The starting design is a 63-residue minibinder with two helices, set against a bacterial head-tail connector protein. Its second helix lies across the target's helices and makes most of the contacts, while the first reaches a neighboring loop. All the complexes are computer models, and every outcome is a prediction drawn from them rather than a measurement.

Target sequence: MEFQVVKGARTEGAAIITLEQAKANSKIDYDYEDALLQMYVDAIVDEFEGYTGSVILEREVSLYGSQWPTAKLVTGISPVQHISAVKYMDVDGVEQTLPTANYTVLKYDSGNGPKIVFNGELPEVEDDNDEAIEIQLVAGYATADMPSDIKKAALLSFSAVETFREDMPIKYNRTIYAVLQPYKKY

Starting binder sequence: DDDDEEEEKKKMLKEIYELKEEIDKLMKEAKKNGEKELSEELKKLLKQFATLVVRYILKFGPQ

Folding the sequences together gives this model.
């Protein structure tokens, strides 16, 4: 049983670090390169998510399927803050909400994300609908809850990019690598 | 394996330096022409540059 992952837009204002934080850490006290420096921040976010395979900036994610899983459903989304709802299209094509008693979420903190087990008698869903079931979740970290070691890696990366543009050797490679290891998906 | 990794490292560094050189050229021209905002081309190159630098750091580490 294969569920399709659809990632929503990042929550407005979600950030690992702000440009102001990055500039303060690198002792940049001018504004005329802010557009350029913001692109460094944006690239770091994208590369960290690509490297770790994790959703770092908070966003809604939907998992779509055609049938209820008969075994544990591995979400493959890490981290997950919570499951918002499980929706399904009934046999008449009407959207319904699955009661929370009908599923259990296991191991929110697992490296491959939580697993979902469906319990009890499950309702029939609309035939020939690849999106008959929708699991809605919130993934990533809210800005207020962003892990400090991810923020540190981002600050070090920003400094490295800025220094390399100024013809300085890259010198913080090992620290950035080591700090991100706990956040890589298996 | 070590020779292949070192060759890949050199190729990625070369690409990074080529991007930097092109960026520096366009930035110098923009300043000469009194341009206050980054062009869309320059924005794209800057993001590519930062992307490759971070990717290089993560892939090859300290050497």
């Amino acid at each position: 049983m294969e569920f399709q992952v659809v990632k929503g837009a990042r929550t407005e204002g979600a950030a690992i670090i702000t440009l102001e934080q990055a500039k303060a850490n690198s002792k940049i006290d001018y504004d005329y390169e802010d557009a350029l420096l913001q692109m460094y921040v944006d690239a770091i976010v994208d590369e960290f998510e690509g490297y770790t395979g994790s959703v770092i900036l908070e966003r809604e994610v939907s998992l779509y399927g055609s049938q209820w899983p008969t075994a544990k459903l591995v979400t493959g989304i890490s981290p997950v803050q919570h499951i918002s709802a499980v929706k399904y299209m009934d046999v008449d094509g009407v959207e319904q909400t699955l009661p929370t008693a009908n599923y259990t979420v296991l191991k929110y903190d697992s490296g491959n994300g939580p697993k979902i087990v469906f319990n009890g008698e499950l309702p029939e869903v609309e035939d020939d609908n690849d999106e008959a079931i929708e699991i809605q979740l919130v993934a990533g970290y809210a800005t207020a809850d962003m892990p400090s070691d991810i923020k540190k890696a981002a600050l070090l990366s920003f400094s490295a990019v800025e220094t390399f543009r100024e013809d300085m050797p890259i010198k913080y490679n090992r620290t950035i690598y080591a700090v991100l290891q706990p956040y890589k998906k298996y | 394996d070590d020779d292949d990794e070192e060759e890949e490292k050199k190729k990625m560094l070369k690409e990074i330096y080529e991007l930097k050189e092109e960026i520096d050229k366009l930035m110098k021209e923009a300043k000469k022409n009194g341009e206050k905002e980054l062009s869309e081309e320059l924005k794209k190159l800057l993001k590519q540059f930062a992307t490759l630098v971070v990717r290089y750091i993560l892939k090859f580490g300290p050497q």

Binder F49, A50, V53, V54, I57 and L58 form a nonpolar strip over target Y40, F48, Y51, V161, F164, I176 and L180. Binder K20, K47 and R55 form salt bridges with target D167, D46 and E47, respectively. Each mutant is compared with the parent, the best design so far, and every swap is in the binder.

The first mutant is L38->Y, at a second-helix leucine resting on target A35 and L36. It ranks level with the parent. The tyrosine keeps L36 and hydrogen-bonds to target E33, but binder K47 loses its salt bridge, so gains and losses may cancel.

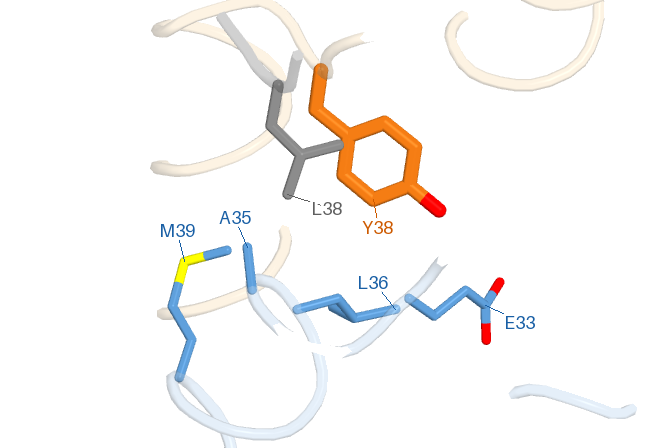
L38->Y beside target E33, A35, L36 and M39, with the old side chain gray, the new one orange and target residues blue. Each close-up shows one of several predicted models, with close polar atoms joined by dashes; a bond that most other predictions lack is treated as absent in the text.

Next, L46->F is paired with L58->M. Binder L46 touches target L36, while L58 nestles against target Y51, I176 and L180. The pair is predicted to diminish binding. No reliable pose emerges, so contacts cannot explain the drop or assign it to either swap.

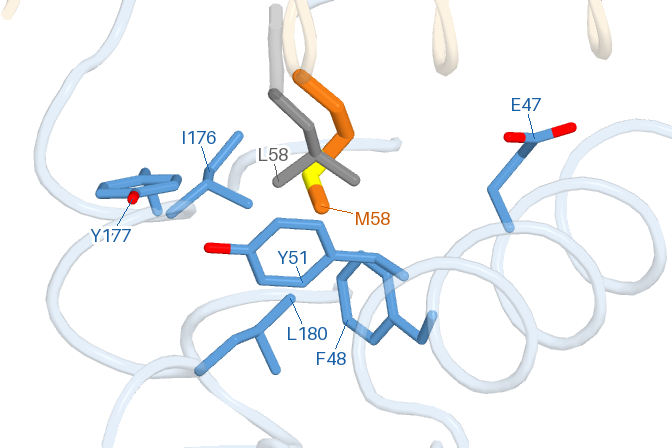
L58->M with target E47, F48, Y51, I176, Y177 and L180.

K47->Y replaces the second-helix lysine that lies on target A43 and pairs with target D46. This mutant ranks far higher and becomes the parent. The tyrosine spreads over target D42, A43 and D46 and hydrogen-bonds to D46, while binder F49 gains target Y40. A broad ring probably covers this helix surface better than a flexible lysine, with the hydroxyl preserving a polar link to the acid.

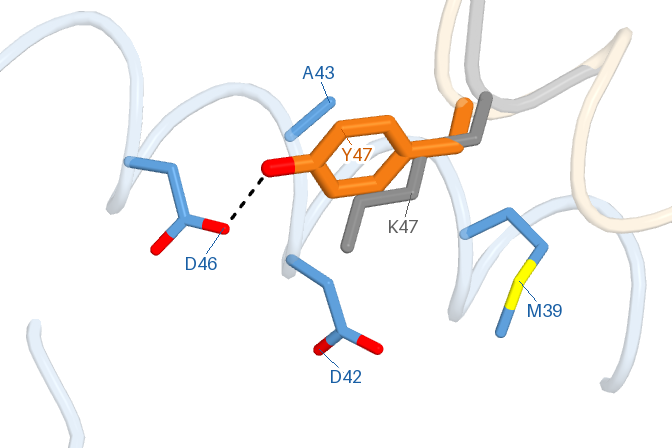
K47->Y with target M39, D42, A43 and D46.

Y47->L then changes that tyrosine, along with A50->V at an alanine tucked against target Y40 and V161. The mutant is predicted to bind far worse. Leucine reaches only target A43 and offers no hydrogen bond. Valine adds a contact with A43, but binder F49 loses target Y40. The missing tyrosine is a plausible cause, although crowding at position 50 could also contribute.

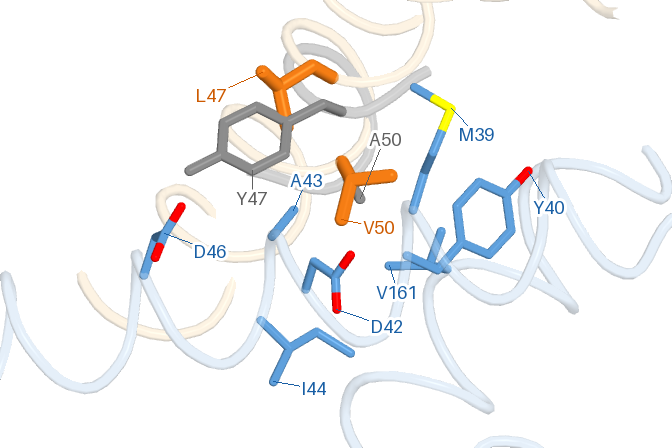
A50->V and Y47->L with target M39, Y40, D42, A43, I44, D46 and V161.

Another mutant combines L46->M with P62->H. In the parent, the leucine touches target L36 and M39, and the proline, in the binder's tail, meets target Y177. Together the swaps are predicted to boost binding, and both are carried forward. Methionine extends to target Y40 as well, histidine stays on Y177, and binder L42 picks up target L36. Methionine's flexible reach may suit this nonpolar patch, but neither swap is tested alone.

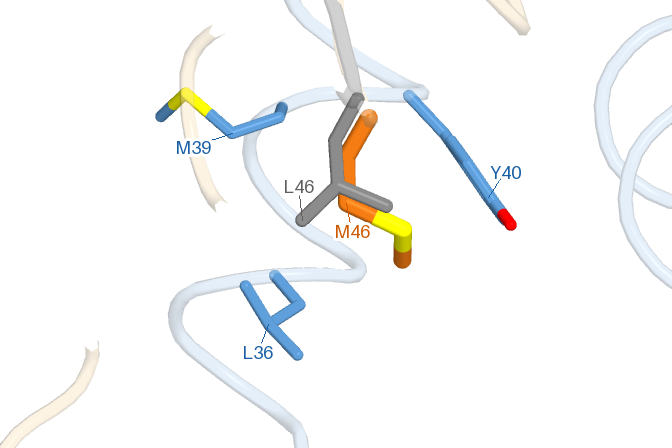
L46->M with target L36, M39 and Y40.

L42->K puts a charge on the second helix where leucine leans on target L36. The ranking hardly moves, and the parent stays. Lysine only grazes L36, suggesting that this contact contributes little.

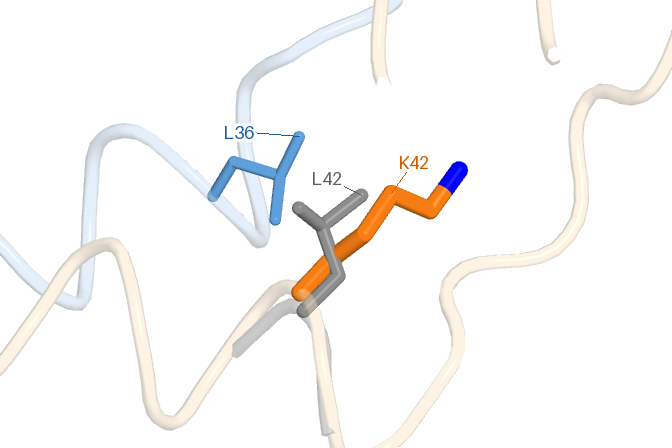
L42->K with target L36.

In the tail, G61->L adds a side chain to a glycine that just brushes target Y172, N173 and R174. Predicted binding is much the same. The leucine lies against target I170 and Y172, and its backbone hydrogen-bonds to that of N173. These contacts bring no evident benefit, for reasons the model leaves unclear.

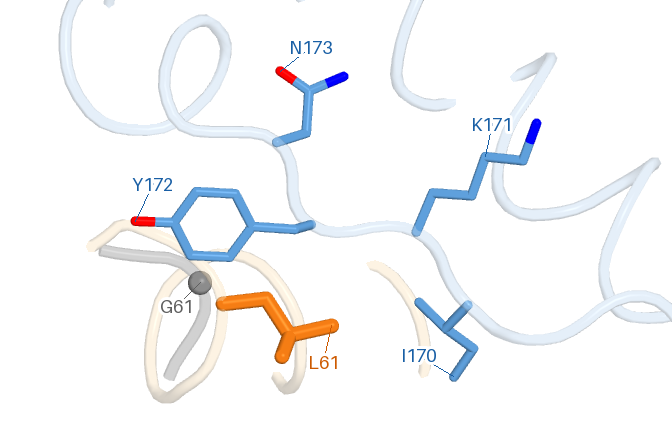
G61->L with target I170, K171, Y172 and N173.

I16->F and F49->Y come together. Binder I16, on the first helix, touches target F164, and F49 sits among target Y40, V161, F164 and R165. This mutant ranks lower. The new F16 makes no stable contact, while Y49 loses R165 but hydrogen-bonds to the backbone of V161. Poorer packing on F164 or the cost of burying a hydroxyl could be responsible.

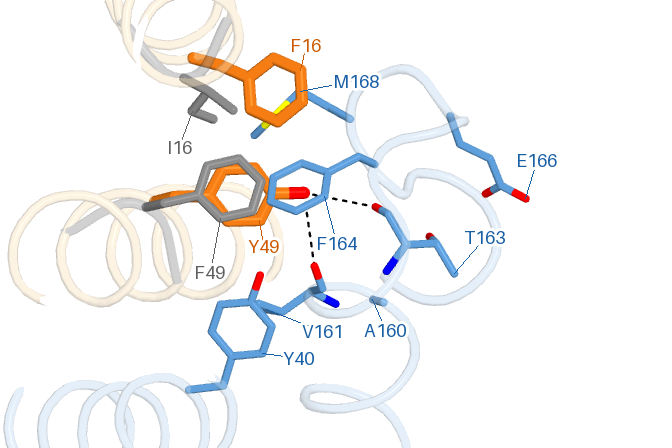
F49->Y and I16->F with target Y40, A160, V161, T163, F164, E166 and M168.

G61->M returns to the glycine at the fringe of target Y172, N173 and R174. It ranks alongside the parent. Methionine lies along target I170, K171 and Y172, but as with leucine, covering this loop seems to earn little.

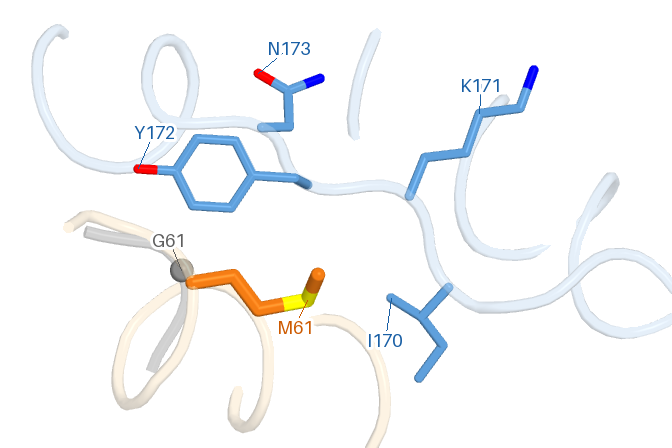
G61->M with target I170, K171, Y172 and N173.

Y17->W enlarges a first-helix ring that contacts target F164 and M168 in the parent. No real change in binding is predicted. Tryptophan meets target D167 instead, so this position appears to tolerate a change of partners.

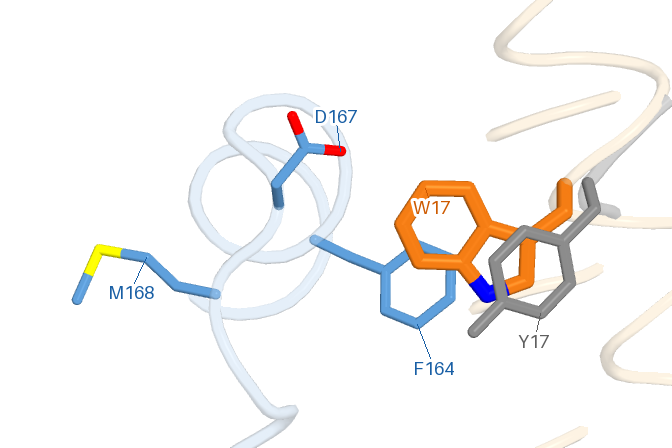
Y17->W with target F164, D167 and M168.

G61->A adds just a methyl group to the glycine skirting target Y172, N173 and R174. The mutant and parent rank about equally. Alanine scarcely reaches target N173. With small and large side chains faring alike, position 61 looks peripheral.

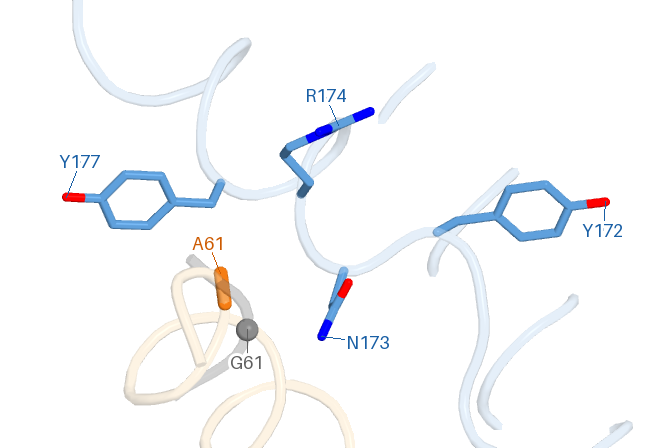
G61->A with target Y172, N173, R174 and Y177.

L42->R and H62->Y alter the residues lying on target L36 and Y177, respectively. The ranking is essentially unchanged. Each replacement keeps its predecessor's partner, which may explain why the pair is tolerated.

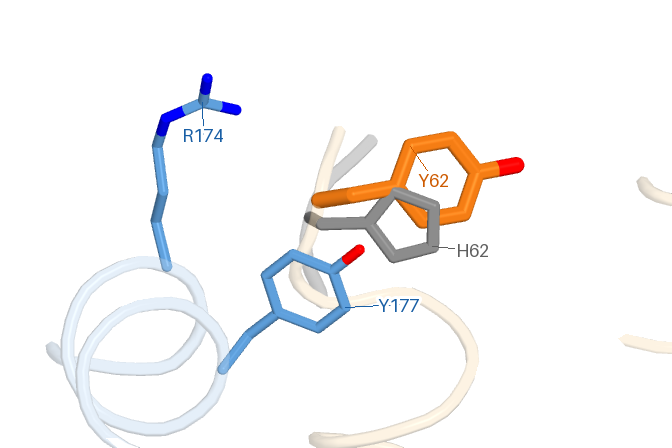
H62->Y with target R174 and Y177.

K20->L is joined by L58->I. The first-helix lysine now rests on target R165, and the leucine on target Y51, I176 and L180. The result is predicted to bind worse. L20 keeps R165, while I58 trades target I176 for F48. Isoleucine branches closer to the backbone and may fit this hollow less well. Both mutants that alter L58 rank lower, but each carries another swap, so its importance remains an inference.

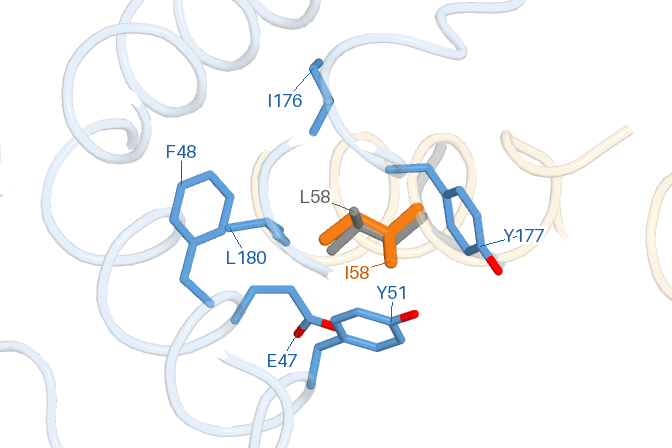
L58->I with target E47, F48, Y51, I176, Y177 and L180.

M27->K changes a first-helix methionine that touches target E33 and L36. It ranks higher and becomes the new parent. Lysine gives up L36 and forms a salt bridge with E33. Since nothing else is swapped, the gain belongs to this lysine, probably because a positive charge suits the acidic loop residue better than a nonpolar chain does.

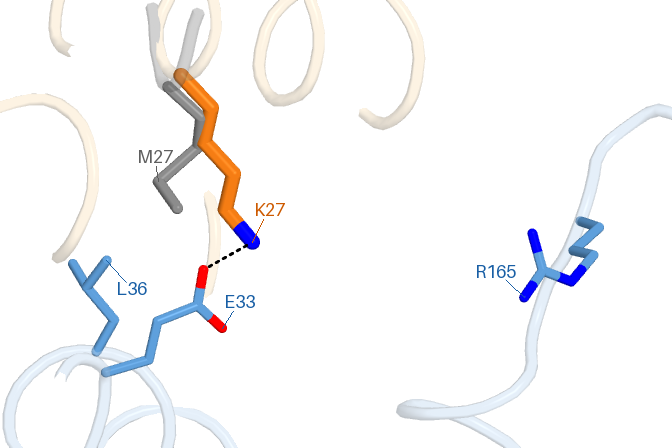
M27->K with target E33, L36 and R165.

K43->I shortens a second-helix side chain stretched over target A35, L36 and M39. Predicted binding holds steady. Isoleucine retains only M39, while binder L38 settles onto target A35, perhaps making up the difference.

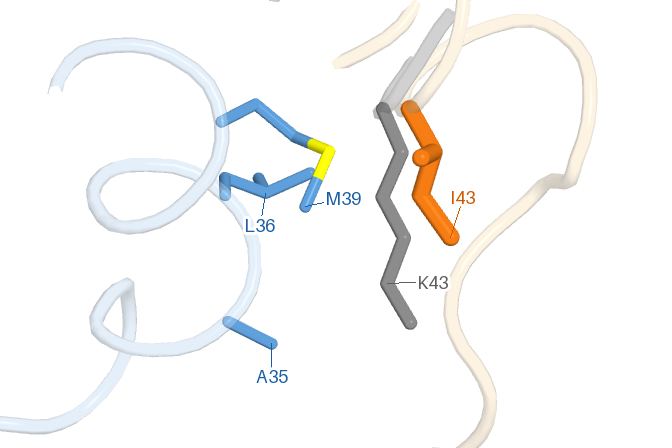
K43->I with target A35, L36 and M39.

K20->A and K43->E remove the lysine now touching target F164 and the one spanning target A35, L36 and M39. This mutant ranks about even with the parent. Alanine has no lasting contact, and glutamate still lies on L36 and M39. Neither positive charge appears essential.

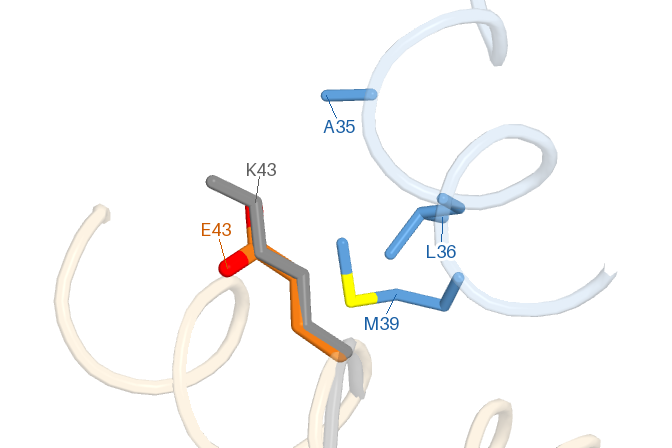
K43->E with target A35, L36 and M39.

The best design overall carries M27->K, L46->M, K47->Y and P62->H. It ranks far higher than the start, and its interface is modeled with confidence.

Final binder sequence: DDDDEEEEKKKMLKEIYELKEEIDKLKKEAKKNGEKELSEELKKLMYQFATLVVRYILKFGHQ

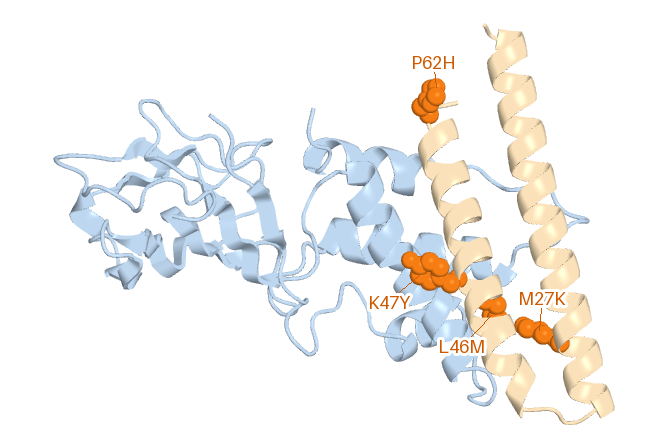
The final complex, with the target pale blue, the binder pale orange and side chains that differ from the start as orange spheres.

For this target, the predictions favor a nonpolar helix face with well-placed polar partners beside it. The clearest preferences are tyrosine at binder position 47, covering target D42 and A43 and hydrogen-bonding to D46, and lysine at 27, paired with target E33. Methionine at 46, on target L36 and Y40, and histidine at 62, on target Y177, are favored as a pair.

The modeled core uses binder F49 and the small A50 against target Y40 and V161, binder I16 against target F164, and binder L58 against target Y51, I176 and L180. Binder V53, V54 and I57 complete the strip, and R55 pairs with target E47, though these are never varied. Binder positions 17, 38, 42, 43 and 61 tolerate the swaps tried, with no predicted reward for extra bulk. The changes to avoid are known only as pairs: above all Y47->L with A50->V, and also L46->F with L58->M, I16->F with F49->Y, and K20->L with L58->I.